# A minibinder for a WD40 domain: pairing with an exposed strand

An exposed β-strand poses a double problem for a binder. Its backbone needs hydrogen-bond partners in precise register, while the nonpolar and charged side chains around it need complementary surfaces to make up for the water they lose. Here the site belongs to an anaphase-promoting complex subunit 4 WD40 domain-containing protein from Streptophytina, and the partner is a 71-residue minibinder.

Target sequence: MDGSISVFDVQRAKFLHHLDGHTMPVRSLAYSPLDPRVLVSGSDDERIHMYDAEGKTLFSSMSGHSSWVLSVDVSPDGAAIASGSSDQTVKLWDPKMRVAVQTMTNHTDQVWGVKFEGGGGGVRGCLLASVSNDKSISLYNYS

Starting design: NDDDLRIPLVLQKETMELAAVMNERDFLPLGGEKAAKAKMLQVFRREMRKAGIAEDKVTVLVQFFKELFDQ

A model of the two together, with the target as the first chain:
């Protein structure tokens, strides 16, 4: 089903449930490193959702992009969400306030990938990378 | 190109829960519903392997997904 996310238990090899809410195809998923129940999604419906994946609850729907949301990621400390969109922008979101706090407009074509420098610690500690059809990769310091 | 087809999929390693999205409309141009479902299963298997899911679990989950498609 388009717009629906399926959740499975890998150890038991069983389907658990759907997470509904998006009205167009979902393009990207990311779990929060801070809270293993929190799942973030980006969709062609131009929205970013936050779900409690265990409780089957959509608890946030964040608007601000003006085209498909192609990629989402959650910062290592869980305090920020990044998104890349066909609207050529990268946005940073505050998941507690549920609003975009920064919009980066340096790309000139679709942004199909965003990724926080997690897991390994970056040179400056707070890095976000984006990749675009404009044939470039951008690095951002965020805070 | 068939290699461009994707199923968004992420494994939560702490809980061992897998979230995945089957965007059937992306597959329908391949030759109708039967062809679309067959390709979706192939891509689902590929993505689960990329996520590091063990082959015995991949096999069972693919079978379960086939049963969901037949409903």
């Amino acid at each position: 089903m388009d717009g629906s996310i399926s959740v499975f238990d890998v150890q038991r090899a069983k389907f658990l449930h759907h997470l509904d809410g998006h009205t167009m195809p979902v393009r990207s998923l990311a779990y929060s490193p801070l809270d293993p129940r929190v799942l973030v999604s980006g969709s062609d419906d131009e929205r970013i959702h936050m779900y409690d994946a265990e409780g089957k609850t959509l608890f946030s729907s964040m608007s601000g992009h003006s085209s498909w949301v192609l990629s989402v990621d959650v910062s290592p400390d869980g305090a920020a969400i990044a998104s890349g969109s066909s609207d050529q922008t990268v946005k940073l979101w505050d998941p507690k306030m549920r609003v975009a706090v920064q919009t980066m407009t340096n790309h000139t074509d679709q942004v199909w990938g965003v990724k926080f420098e997690g897991g390994g610690g970056g040179v400056r500690g707070c890095l976000l990378a984006s990749v675009s059809n404009d044939k470039s990769i951008s690095l951002y310091n965020y805070s | 190109n068939d290699d461009d087809l994707r199923i968004p999929l992420v494994l939560q390693k702490e809980t061992m829960e897998l979230a995945a999205v089957m965007n059937e409309r992306d597959f329908l141009p391949l030759g109708g519903e039967k062809a679309a479902k067959a390709k979706m299963l192939q891509v689902f298997r590929r993505e689960m392997r990329k996520a590091g899911i063990a082959e015995d679990k991949v096999t069972v989950l693919v079978q379960f997904f086939k049963e969901l498609f037949d409903q």

All structures and outcomes here come from computation, and none from an assay.

In the starting design, the binder's second strand pairs with the backbone of target Ser6, Phe8 and Val10. Its first strand lies against target Leu29, Tyr31 and Pro36, its first helix meets target Asp2 and Arg27, and its third helix covers target side chains from Phe8 to Phe15. Every mutation is made in the binder, on the best design so far, and judged against that design.

## Trial 1: R25S

With R25S, the design ranks better. In the binder's first helix, Arg25 forms a salt bridge with target Asp2 and rests against target Pro25. Serine instead hydrogen-bonds to Asp2 through both side chain and backbone, while binder Pro8 loses contact with target Leu29. A short, neutral donor may hold this loop carboxylate at less conformational cost than flexible arginine. R25S is carried forward.

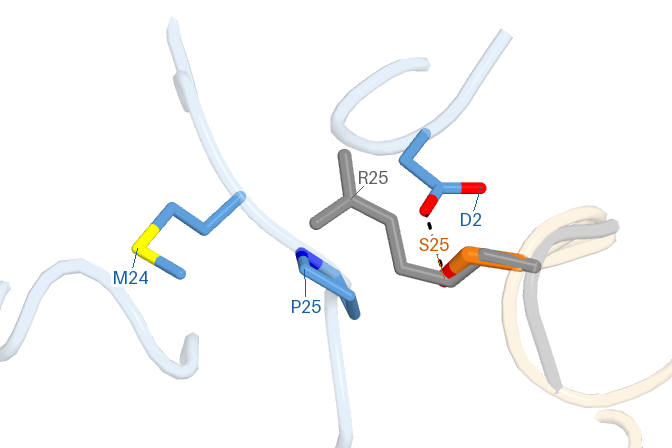
R25S beside target Asp2, Met24 and Pro25, with the old side chain gray, the new one orange and target residues blue. Here and below, any dashes link polar atoms that lie close in one sampled model; the text counts only contacts that most of the models share.

## Trial 2: F64T

The modelled interface improves greatly with F64T. Binder Phe64, in the third helix, lies against target Ala13 and Lys14. Threonine contacts target Phe8, Lys14 and Phe15 and hydrogen-bonds to the Ala13 backbone. The gain plausibly comes from fitting between aromatic groups while satisfying a polar strand edge. F64T is kept.

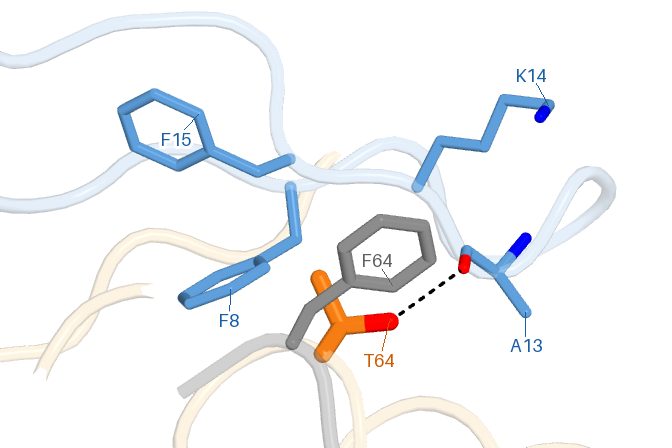
F64T among target Phe8, Ala13, Lys14 and Phe15.

## Trial 3: V10P/R49K

V10P/R49K ranks far worse and is discarded. Binder Val10 normally contacts target Leu29 and Tyr31, whereas binder Arg49, in the second helix, has no steady partner on the target. The variant cannot be placed reliably. Proline lacks a backbone NH and could disrupt the first strand, but neither mutation is tested alone.

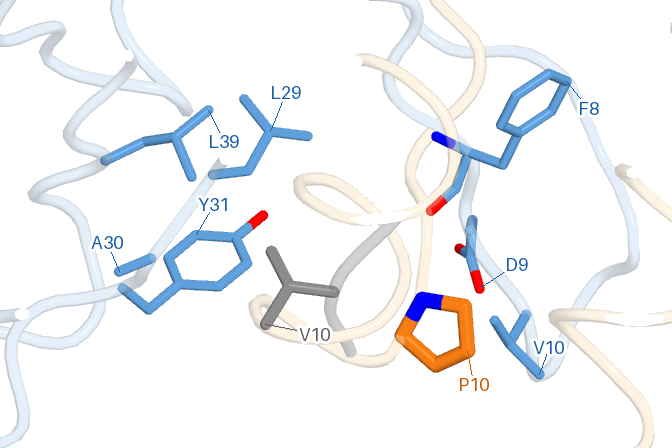
V10P overlaid on the earlier pose, near target Leu29 and Tyr31.

## Trial 4: Q12N/D26G

Predicted affinity falls with Q12N/D26G, and the pair is dropped. On the binder's first strand, Asn12 retains glutamine's contact with target Tyr31 and its hydrogen bond to the target Pro36 backbone, but loses the packing against that proline. In the first helix, glycine removes binder Asp26's salt bridge to target Arg27. Binder Thr64 also loses contact with target Lys14. Any of these losses might contribute.

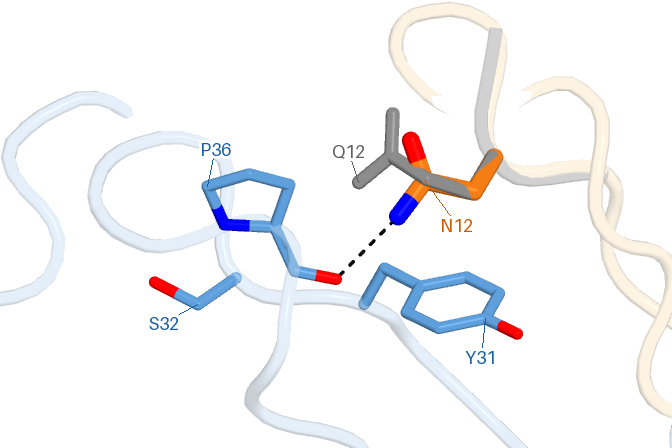
Q12N beside target Tyr31, Ser32 and Pro36.

## Trial 5: Q12N

Q12N alone leaves the ranking about the same and is not retained. Asparagine again gives up packing against target Pro36 while preserving the hydrogen bond and the target Tyr31 contact. The preceding decline therefore points to D26G, probably through the missing salt bridge, although glycine may also loosen the helix.

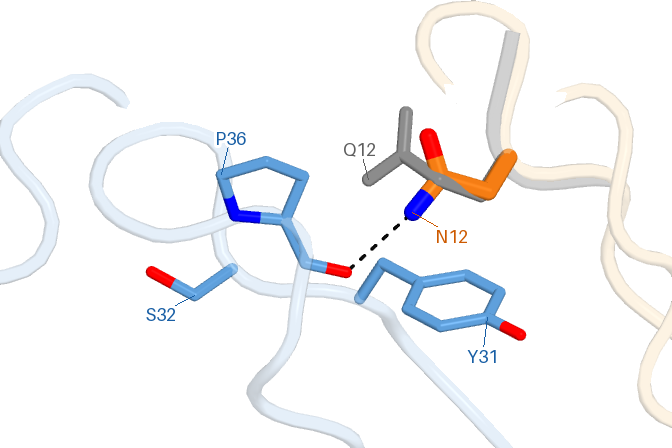
The single mutation Q12N, with target Tyr31, Ser32 and Pro36.

## Trial 6: K57Q

K57Q is computed to be roughly neutral. Binder Lys57, in the third helix, lies along target Val10 and Gln11 and hydrogen-bonds to the Gln11 backbone. Glutamine keeps only the Val10 contact, suggesting that both the charge and that bond are dispensable. Lysine stays.

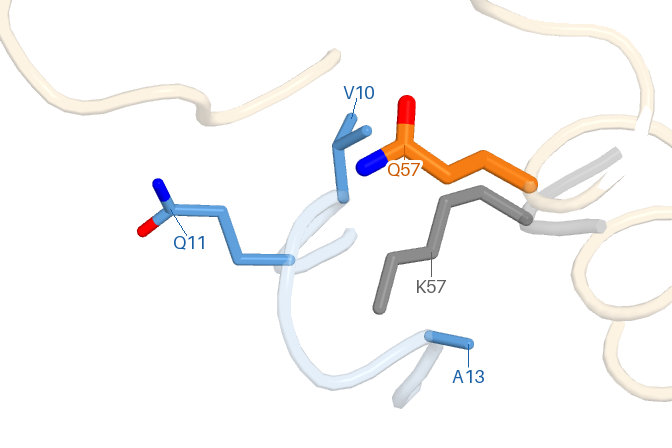
K57Q near target Val10, Gln11 and Ala13.

## Trial 7: A19E

The modelled interface deteriorates sharply with A19E, which is rejected. Binder Ala19, on the second strand, tucks its methyl group against target Tyr31 and Leu39. With glutamate the binder shifts, and this position pairs with the backbone of target Leu139 instead. The original nonpolar niche probably cannot accommodate a larger, charged group.

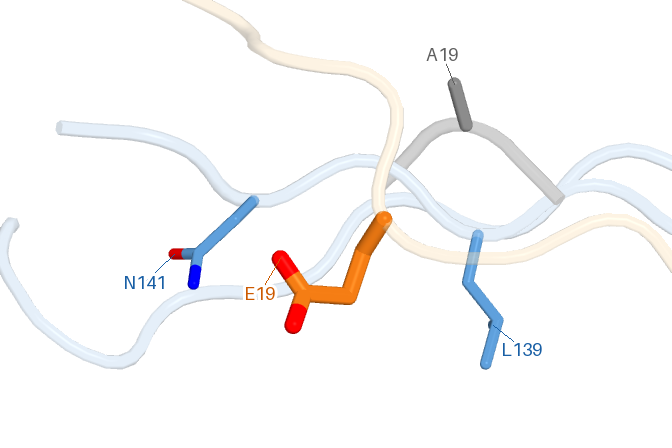
A19E near target Leu139 and Asn141, with the old binder overlaid on the new pose.

## Trial 8: Q12I

The Q12I variant is expected to be a much weaker binder, so glutamine remains. No dependable arrangement emerges to compare with binder Gln12's contacts at target Tyr31 and Pro36. Because asparagine is tolerated, a likely cause is losing the side-chain amide that bonds to the Pro36 backbone, though isoleucine's branching could also matter.

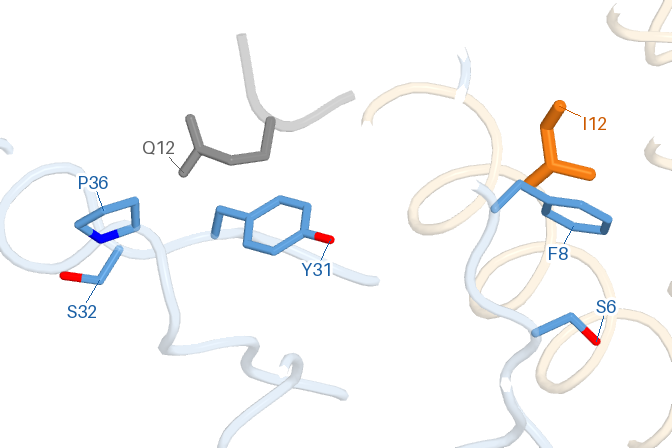
Q12I superimposed on the earlier pose, near target Tyr31, Ser32 and Pro36.

## Trial 9: N23Q

N23Q is computed to be unfavorable and is set aside. Binder Asn23, in a loop, touches target Pro25 and hydrogen-bonds to the target Val26 backbone. Glutamine keeps both interactions and adds packing against Val26, but binder Ser25 loses its backbone bond to target Asp2. The extra methylene may displace the neighboring segment.

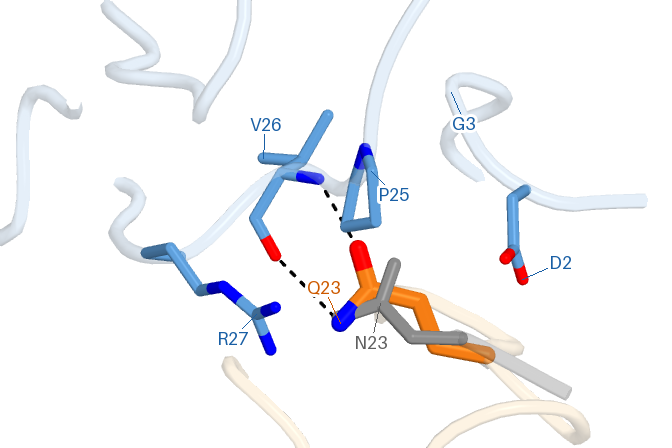
N23Q with target Asp2, Pro25, Val26 and Arg27.

## Trial 10: V60A/F65Q

Predicted affinity rises with V60A/F65Q, and both third-helix mutations are carried forward. Binder Val60 packs against target Ala13, which alanine only grazes. Binder position 65 makes marginal contact with target Phe8 both before and after. These contacts do not explain the gain, and neither mutation can be credited separately.

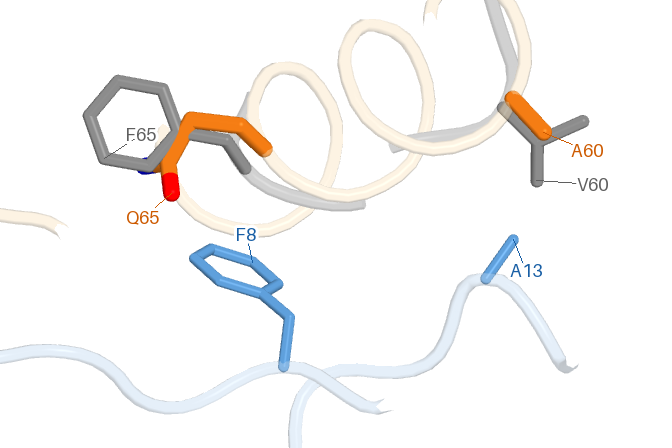
V60A/F65Q beside target Phe8 and Ala13.

## Trial 11: M22F

M22F ranks about level with the best design so far and is not adopted. Binder Met22, in a loop, only brushes target Met1, Asp2 and Ser4, whereas phenylalanine settles against target Ser6 and Phe8. Added packing need not bring a net gain.

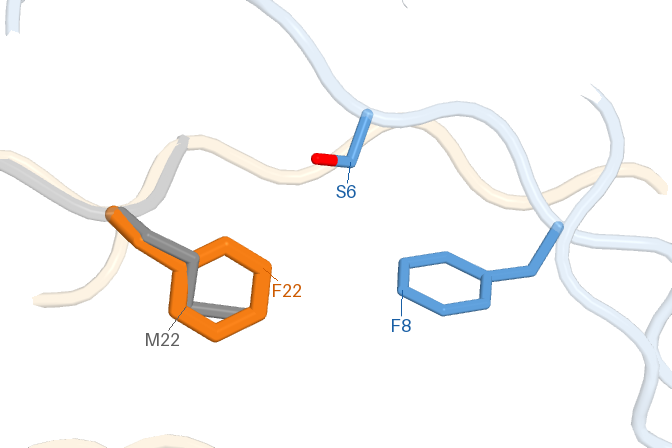
M22F next to target Ser6 and Phe8.

## Trial 12: T15I

With T15I, predicted affinity falls steeply, so threonine stays. Binder Thr15 scarcely reaches target Pro36 and Glu54, yet the variant has no well-defined placement. Such slight contacts cannot account for the result. Threonine may instead support the loop joining the binder's two strands.

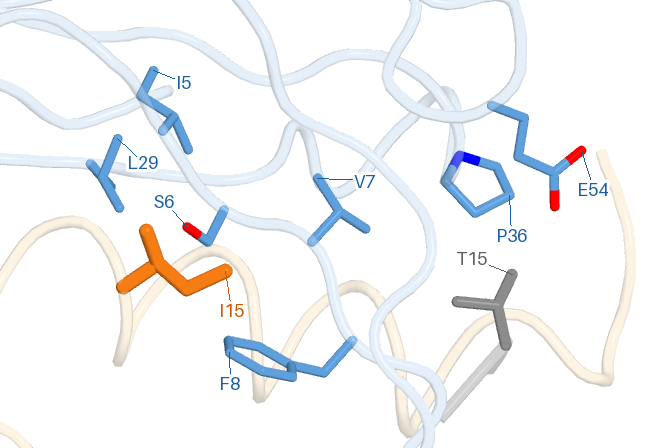
T15I laid onto the earlier pose, with target residues including Pro36 and Glu54.

## Trial 13: A19W

A19W ranks worse and is not kept. Tryptophan preserves alanine's contacts with target Tyr31 and Leu39 and also reaches target Val7 and Ala53, but binder Gln12 loses its packing against Tyr31. The large ring seems to crowd a neighbor. Together with A19E, this suggests a niche suited to a small, nonpolar group.

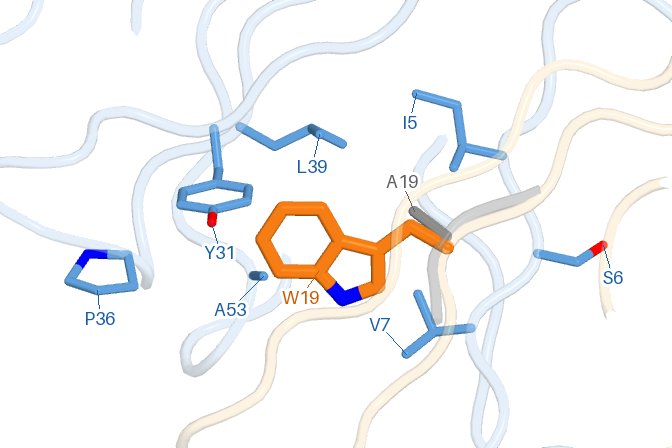
A19W among target Val7, Tyr31, Leu39 and Ala53.

## Trial 14: K57V

K57V is computed to be strongly unfavorable, and lysine is retained. The variant lacks a trustworthy pose, so the fate of binder Lys57's contacts with target Val10 and Gln11 is unclear. Since glutamine is tolerated, lost charge is an unlikely explanation. Valine's short, β-branched shape may suit both the helix and this contact poorly.

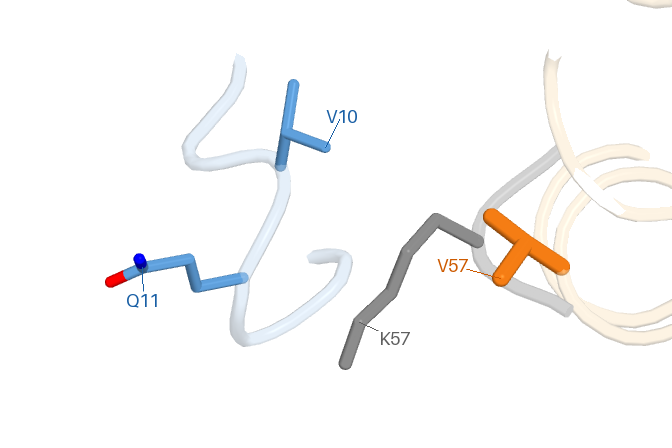
K57V overlaid on the earlier pose, beside target Val10 and Gln11.

## Trial 15: M16G

The modelled interface deteriorates severely with M16G, which is dropped. Binder Met16, on the second strand, pairs with the backbone of target Val10 and packs against target Val10 and Gln11. With glycine, the binder's placement becomes uncertain. Glycine could still make the backbone bond, so lost packing and greater strand flexibility are likelier causes.

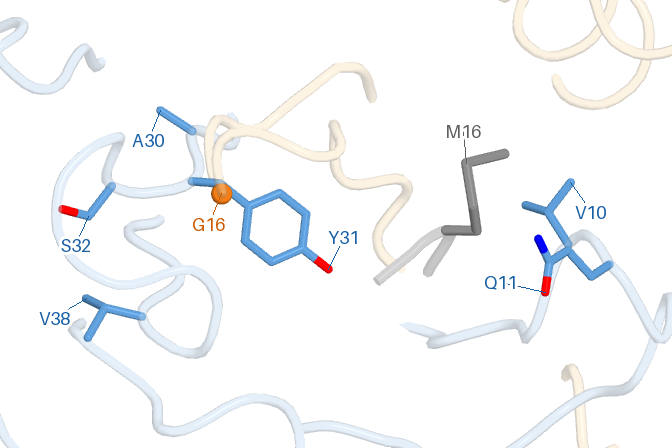
M16G superimposed on the earlier pose, with target residues including Val10 and Gln11.

## Trial 16: V10T/M16K

V10T/M16K is expected to give a far weaker binder and is rejected. No reliable complex emerges. Threonine introduces a hydroxyl where binder Val10 meets target Leu29 and Tyr31, and lysine introduces a charge where binder Met16 meets target Val10 and Gln11. Added polarity could disturb either contact, but the two effects cannot be separated.

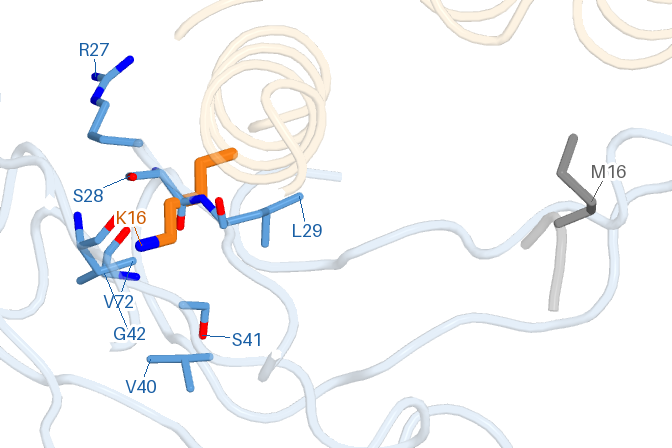
M16K laid onto the earlier pose, with target residues including Arg27, Ser28 and Leu29.

## The resulting design and what the target wants

The best design overall carries R25S/V60A/F64T/F65Q. It ranks far better than the start, and its interface is predicted with confidence.

Final sequence: NDDDLRIPLVLQKETMELAAVMNESDFLPLGGEKAAKAKMLQVFRREMRKAGIAEDKVTALVQTQKELFDQ

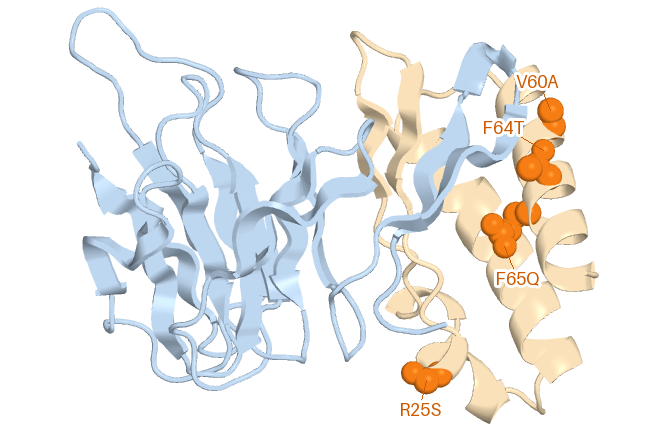
The whole final complex, with the target pale blue, the binder pale orange and side chains that differ from the start as orange spheres.

The predictions favor a binder whose Met16, Leu18 and Ala20 pair with the backbone of target Val10, Phe8 and Ser6. Nonpolar packing surrounds this strand: binder Met16 covers target Val10, a small Ala19 fits against target Tyr31 and Leu39, and binder Val10 meets target Leu29 and Tyr31.

Around that core, they favor polar side chains of suitable reach. These are an amide at binder position 12 for the target Pro36 backbone, asparagine at 23 for the target Val26 backbone, serine at 25 for target Asp2, and threonine at 64 for the target Ala13 backbone and nearby aromatic rings. Binder Asp26 probably matters as the partner of target Arg27, and binder position 57 accepts lysine or glutamine, both long and unbranched near the backbone.

The predictions argue against charge or bulk at binder position 19, glycine at 16, isoleucine at 12 or 15, a longer amide at 23 and valine at 57. They give no advantage to extra packing that comes at the expense of a neighbor's contact.